User: The target is a lipoyl-binding domain-containing protein from the Bacteroidota/Chlorobiota group, possibly just one domain of it: MLEKDKTLRNFTIGGIYYKTSLTNKFKNREPYEEPNTNLVKAFIPGTIVEIKVKHGQKVLEGEPLLLLEAMKMRNIIIAPKDARIKKLWVKVNDLVSRNQLLIELY

The starting design is a 79-residue minibinder: SRRDAEEAERIFEALLELLAKTLDKLEEKGLEKEFEEMKRISYEIFNDYQYYKQKGKFAYLKEKLRKYYDFVEDFYRRV

Co-folded model of the target and the binder:
Amino acid sequence: MLEKDKTLRNFTIGGIYYKTSLTNKFKNREPYEEPNTNLVKAFIPGTIVEIKVKHGQKVLEGEPLLLLEAMKMRNIIIAPKDARIKKLWVKVNDLVSRNQLLIELY
Amino acid sequence: SRRDAEEAERIFEALLELLAKTLDKLEEKGLEKEFEEMKRISYEIFNDYQYYKQKGKFAYLKEKLRKYYDFVEDFYRRV
């Protein structure tokens, strides 16, 4: 469909690549670290507005754990795997930074 | 791969900054419909980021984030 073709063209790969190429030093500065899937961290800075789980609770991969308000949106933080809640490091209304530890799993 | 994961993270950081300023621009201009639509798109981006990062599909995540970035950047320039 013509409108779908327009949308696909707006997702061209070239534009993003231009941006990242211009900052090549930035692209290669931080070494990759394997994710520790027992540590659930904020992917964006924001405020904790709801915690949906408690210590000892069993959760499934993809299950909502908490809501993080950022950029005027309520963002769902999900469980990365089947696990149990070991510890909640945050409370409702806490301000958190990107990569801040929120929940520990086991 | 490790390289793909690092590139995906860099693109996502750039995309976060772009989304924030796009939402700010739409709010300043009183473009309420476009603002709500961009929020919906942001939710899709964040869901895809979490899902594909968790699955370790970094090459796919990188390409998807690149496409999102191009779309949002073009939109930002037009509004």
């Amino acid at each position: 469909m013509l409108e779908k073709d327009k949308t696909l063209r707006n997702f061209t790969i070239g534009g993003i690549y231009y941006k990242t190429s211009l900052t090549n030093k930035f692209k290669n500065r931080e070494p990759y670290e394997e994710p520790n899937t027992n540590l659930v961290k904020a992917f964006i800075p924001g405020t904790i507005v709801e915690i949906k789980v408690k210590h000892g609770q069993k959760v499934l991969e993809g299950e909502p754990l908490l809501l993080l308000e950022a950029m005027k949106m309520r963002n769902i933080i999900i469980a990365p795997k089947d696990a149990r809640i070991k510890k909640l490091w945050v409370k409702v209304n806490d301000l958190v930074s990107r990569n801040q530890l929120l929940i520990e799993l086991y | 791969s490790r390289r793909d994961a690092e590139e995906a993270e860099r693109i996502f950081e750039a995309l976060l900054e772009l989304l924030a300023k796009t939402l700010d621009k739409l709010e300043e201009k009183g473009l309420e419909k476009e603002f709500e639509e961009m929020k919906r798109i942001s939710y899709e981006i964040f869901n895809d980021y979490q899902y594909y990062k968790q699955k370790g599909k970094f090459a796919y995540l990188k390409e998807k984030l690149r496409k999102y970035y191009d779309f949002v950047e073009d939109f930002y320039r037009r509004v």

Where do they meet?

Expert: Every structure and binding outcome here is computed, not measured. The binder's first two helices cover target Phe43, Ile44, Met71 and Met73, and helix 2 hydrogen-bonds to the backbone of a target strand. Around this patch, binder Glu9 and Glu13 pair with target Arg98, binder Glu27 with target Lys72, and binder Lys55 with target Glu61. Each candidate is built on and compared with the reference, the best design so far.

User: Does S42E compromise binding relative to the starting reference?

Expert: Yes, severely, in the prediction. Binder Ser42, in helix 2, rests against target Met73, and with glutamate no reliable binding arrangement emerges. A longer, charged side chain probably fits poorly against that methionine.

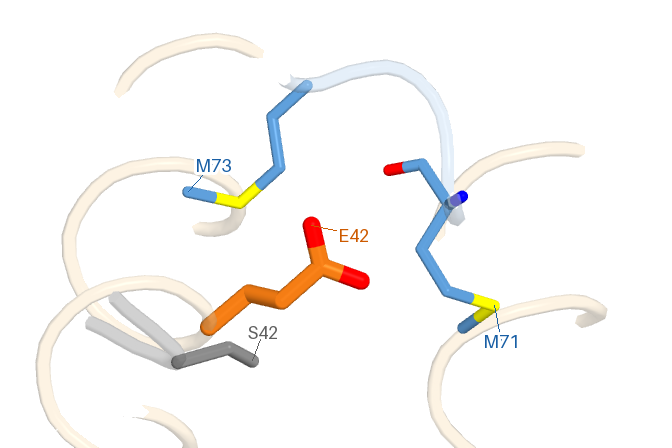
S42E near target Met71 and Met73, with the old side chain gray, the new one orange and target residues blue. The close-ups each come from a single predicted structure, whose polar contacts are dashed; the description keeps to bonds found in a majority of the models.

User: Any binding benefit from L16D?

Expert: None, it's a major predicted liability. Binder Leu16, in helix 1, contacts target Ile44, while the aspartate variant cannot be placed with confidence. Burying a charge in a hydrophobic contact is the likely cost.

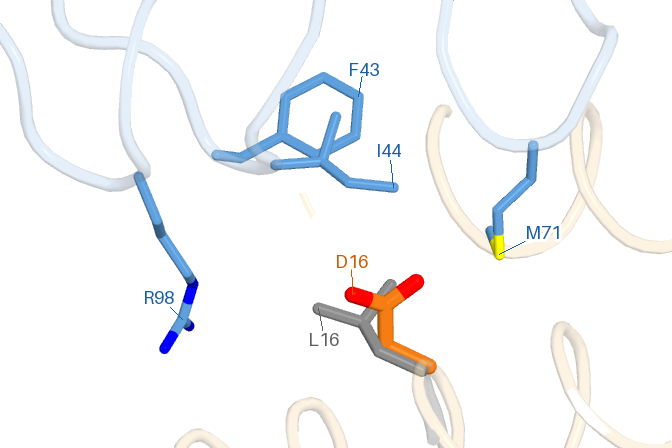
L16D overlaid on the reference pose, near target Phe43, Ile44 and Met71.

User: Does E13W make this binder stickier?

Expert: No, it's predicted to be less sticky. Binder Glu13, in helix 1, lies against target Arg98 and forms a salt bridge with it. Tryptophan keeps the packing in a shifted pose, but loses the charge pairing, which probably explains the drop.

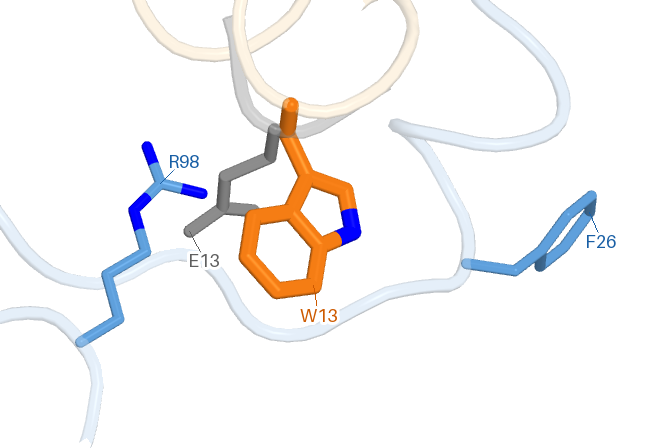
E13W with target Phe26 and Arg98.

User: What's the binding outcome of F46H?

Expert: A large predicted reduction. Binder Phe46, in helix 2, nestles among target Phe43, Ile44, Met71, Met73 and Asn75. Histidine yields no dependable pose, presumably being too small and polar for this mostly greasy pocket.

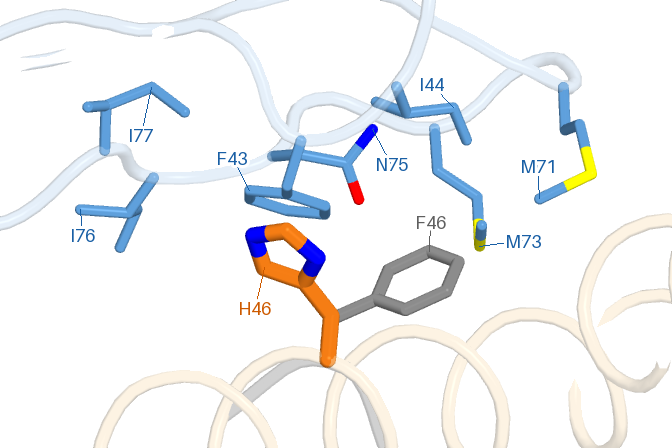
F46H overlaid on the reference pose, amid target Phe43, Ile44, Met71, Met73 and Asn75.

User: Does the E7Q candidate retain less affinity than the reference?

Expert: No, its expected affinity is about the same. The pose moves, but neither side chain at this helix 1 position holds a steady target contact. Ties are not carried forward, so the starting design remains the reference.

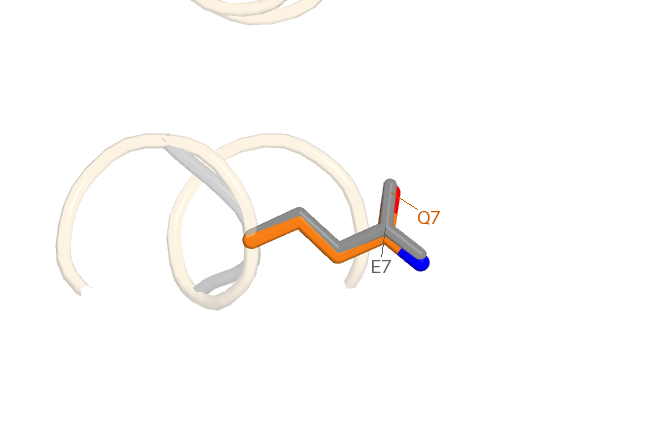
E7Q, with the reference binder overlaid on the new pose.

User: Does D70L compromise binding?

Expert: No, it's predicted to match the reference. Binder Asp70, in helix 3, only grazes target Phe11 and Thr12, and leucine finds no lasting partner. The shifted pose brings binder Glu27 against target Lys72, without evident benefit.

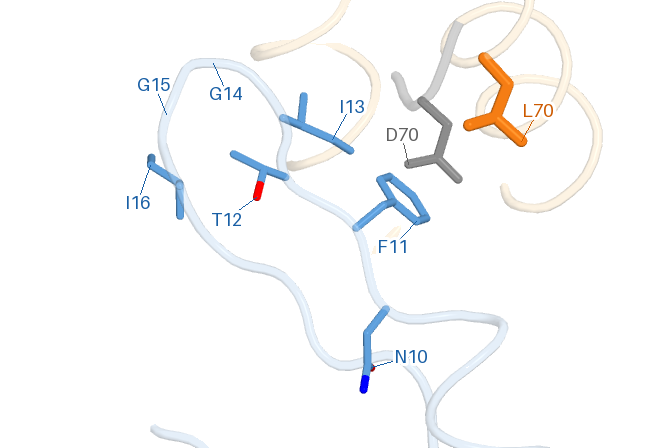
D70L beside target Phe11, Thr12 and Ile13.

User: Any binding benefit from Q50Y?

Expert: None, it's a predicted liability. Binder Gln50, in helix 2, leans on target Phe43 and hydrogen-bonds to the backbone of target Ile76. Tyrosine leaves the placement uncertain, perhaps because its bulky ring cannot reproduce the amide's bonding geometry.

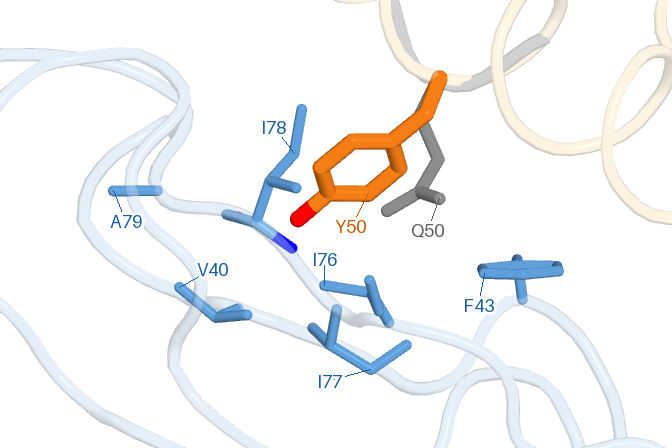
Q50Y overlaid on the reference pose, near target Phe43, Ile76 and Ile78.

User: Does N47L make the binder stickier?

Expert: Yes, much stickier as modelled, and it becomes the reference. Binder Asn47, in helix 2, has no consistent partner, whereas leucine meets target Ile76. As the pose shifts, target Lys72 gains a salt bridge with binder Asp24 and packing from binder Glu27 and Phe35. Both the hydrophobic contact and the repositioning may contribute.

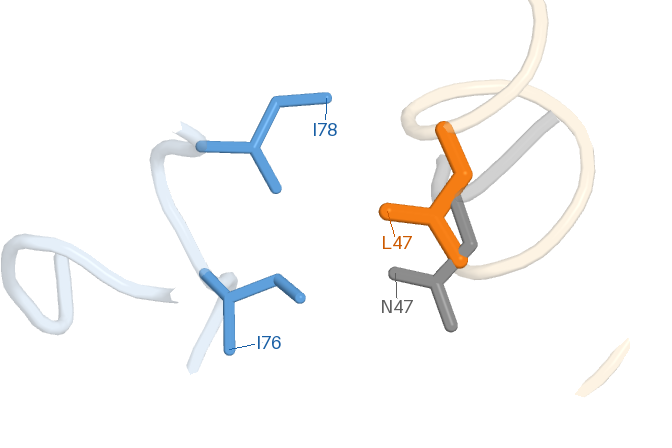
N47L with target Ile76 and Ile78.

User: What's the binding outcome of Y43Q?

Expert: A predicted improvement, carried forward alongside N47L. In the reference, binder Tyr43 of helix 2 touches target Met73 but lacks the starting design's hydrogen bond to the backbone of target Arg74. Glutamine makes both contacts. That bond plausibly outweighs what the new pose gives up: salt bridges from binder Glu44 and Asp48 to target Arg9, and binder Phe46's contact with target Met73.

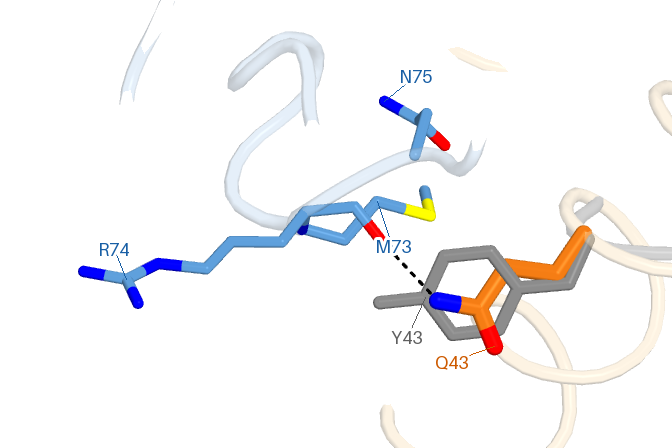
Y43Q near target Met73, Arg74 and Asn75, with the earlier binder overlaid on the new pose.

User: Does the Q43V candidate retain less affinity than this reference?

Expert: Yes, far less is predicted. Valine loses the bond to target Arg74 and only brushes target Met73. Binder Asp24 also parts from target Lys72, and binder Phe58 from target Pro35. Valine's side chain cannot hydrogen-bond and seems too short to pack well here.

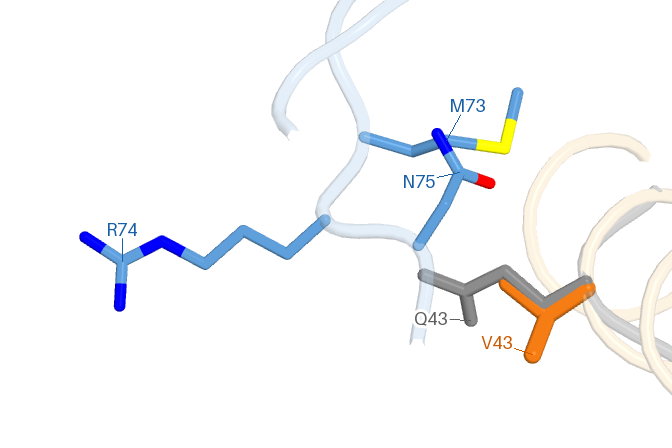
Q43V near target Met73 and Arg74, with the reference binder overlaid on the new pose.

User: Does Q50V compromise binding?

Expert: Yes, predicted binding falls sharply. Binder Gln50 now contacts target Phe43 and Ile78 and hydrogen-bonds to the target backbone at Ile76 and Ile78. Valine keeps only the Phe43 contact. Binder Phe46 picks up target Ile44, but binder Gln43 loses its bond to target Arg74, suggesting a looser hold along the strand.

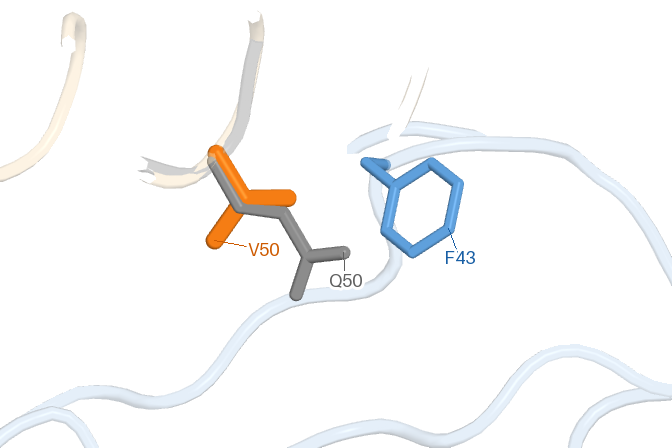
Q50V beside target Phe43, with the reference binder overlaid on the new pose.

User: Any binding benefit from R66K?

Expert: No benefit and no harm are predicted. Although the pose shifts, this helix 3 substitution preserves the charge, and neither residue steadily engages the target.

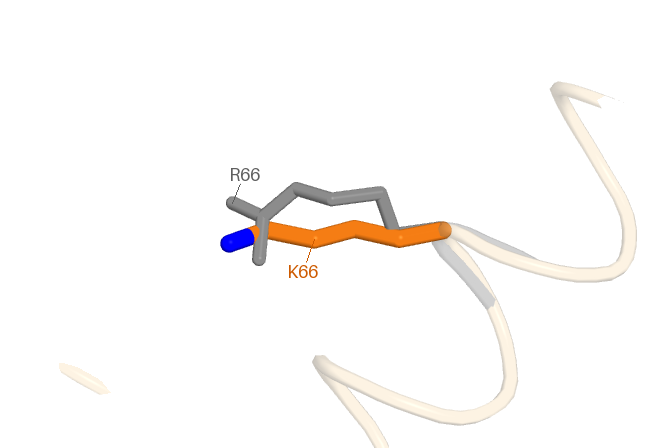
R66K, with the reference binder overlaid on the new pose.

User: Does Q54A make the binder stickier?

Expert: Yes, it's computed to be stickier, and joins N47L and Y43Q in the reference. Binder Gln54, in helix 2, touches target Pro80 and hydrogen-bonds to its backbone and to target Glu61. Alanine keeps just the Pro80 packing, so the contacts alone don't explain the gain. A smaller side chain may let the helix settle better as the pose shifts.

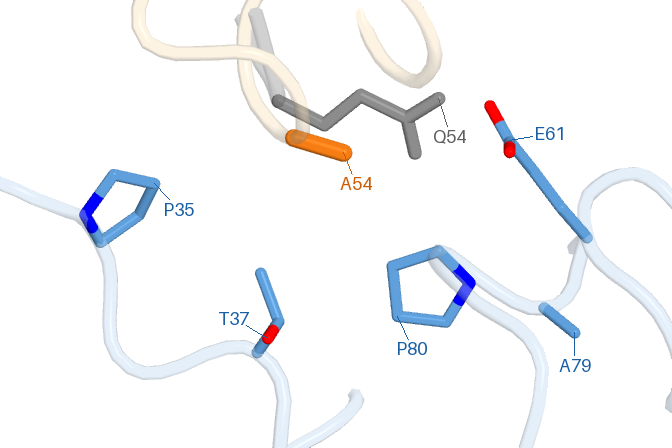
Q54A with target Glu61, Ala79 and Pro80.

User: What's the binding outcome of G56W?

Expert: No meaningful change is predicted. Binder Gly56, in a loop, skims target Tyr32 and Pro35, while tryptophan lies against target Glu34 and Pro35. The added packing may be offset by losing glycine's backbone freedom.

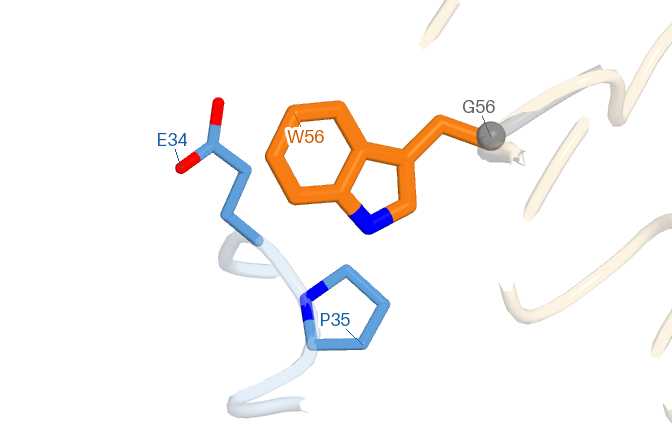
G56W near target Glu34 and Pro35, with the reference binder overlaid on the new pose.

User: Does the E27P candidate retain less affinity?

Expert: No, modelled affinity is about the same. Proline removes binder Glu27's packing and salt bridge with target Lys72. Earlier in helix 1, binder Glu6, Glu7 and Arg10 gain contacts with target Tyr32, Ile13 and Phe11, respectively, so the altered pose may compensate.

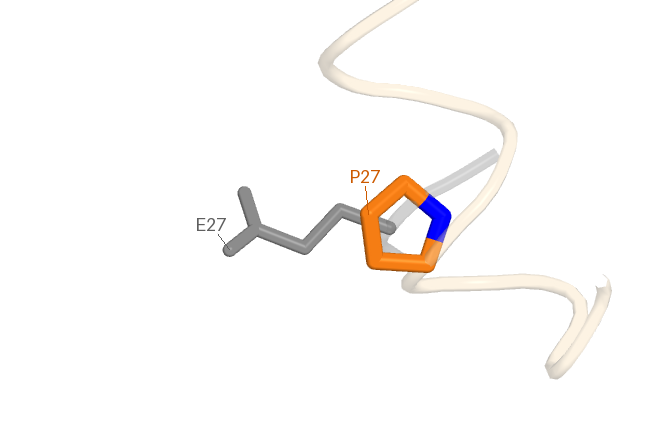
E27P, with the reference binder overlaid on the new pose.

User: Does R3E compromise binding?

Expert: No, it's expected to match the reference. Binder Arg3, in helix 1, scarcely reaches target Thr23, and glutamate makes no stable contact. The position is probably too peripheral for its charge to matter.

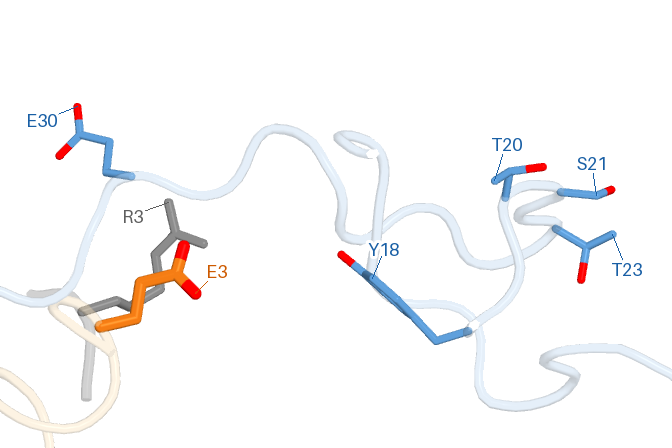
R3E with target Tyr18, Thr23 and Glu30.

User: Any binding benefit from Q50S?

Expert: None, it's a serious predicted liability. Serine still touches target Ile78, but loses target Phe43 and glutamine's bonds to the strand backbone. With tyrosine and valine also faring poorly, the position appears to need both glutamine's reach and its amide.

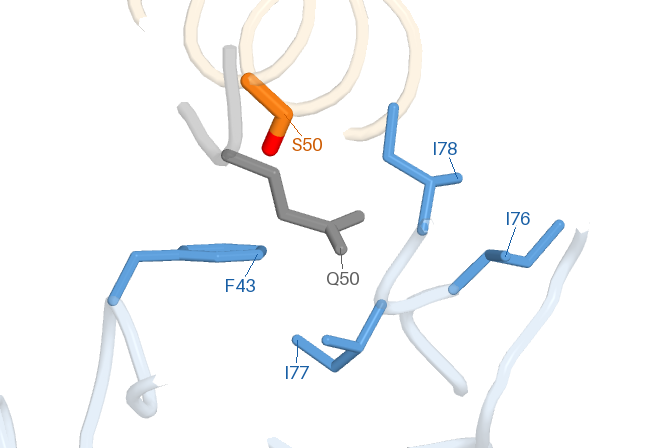
Q50S with target Phe43, Ile76 and Ile78.

User: Does R2K make the binder stickier?

Expert: No, it's about equally sticky in the prediction. Binder Arg2, in helix 1, makes only glancing contact with target Pro31, and lysine makes none that persists, so little seems to be at stake.

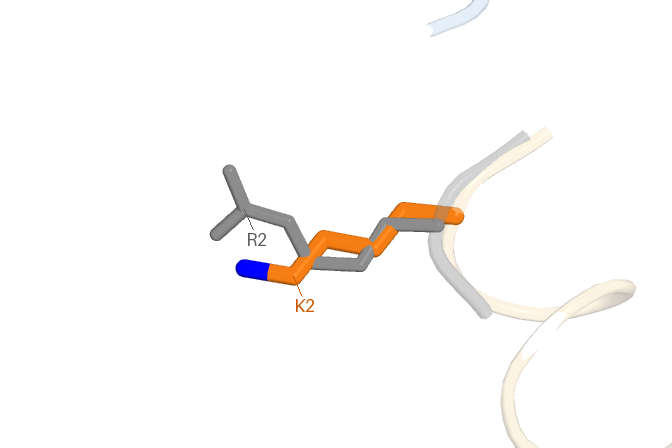
R2K, with the reference binder overlaid on the new pose.

User: Which design is best overall?

Expert: N47L+Y43Q+Q54A, which has a confidently modelled interface and is predicted to bind far better than the start: SRRDAEEAERIFEALLELLAKTLDKLEEKGLEKEFEEMKRISQEIFLDYQYYKAKGKFAYLKEKLRKYYDFVEDFYRRV

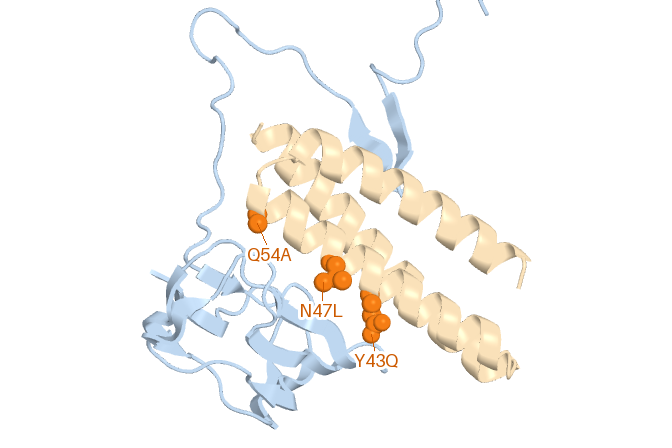
The final complex, with the target pale blue, the binder pale orange and the N47L+Y43Q+Q54A side chains as orange spheres.

User: What does this target want from a binder?

Expert: The predictions favor a hydrophobic center, with binder Leu16 and Phe46 covering the patch around target Phe43, Ile44 and Met71. Beside it, they favor glutamines at binder positions 43 and 50, bonding to the target backbone at Arg74, Ile76 and Ile78. Small side chains suit binder positions 42 and 54, and glutamate at 13 complements target Arg98. Leucine is favored over asparagine at binder position 47, though its contact with target Ile76 is not a steady feature of the final model.

They argue against charge at binder positions 16 and 42, histidine at 46, tryptophan at 13, valine at 43, and tyrosine, valine or serine at 50. The substitutions tried at binder positions 2, 3, 7, 27, 56, 66 and 70 make little predicted difference.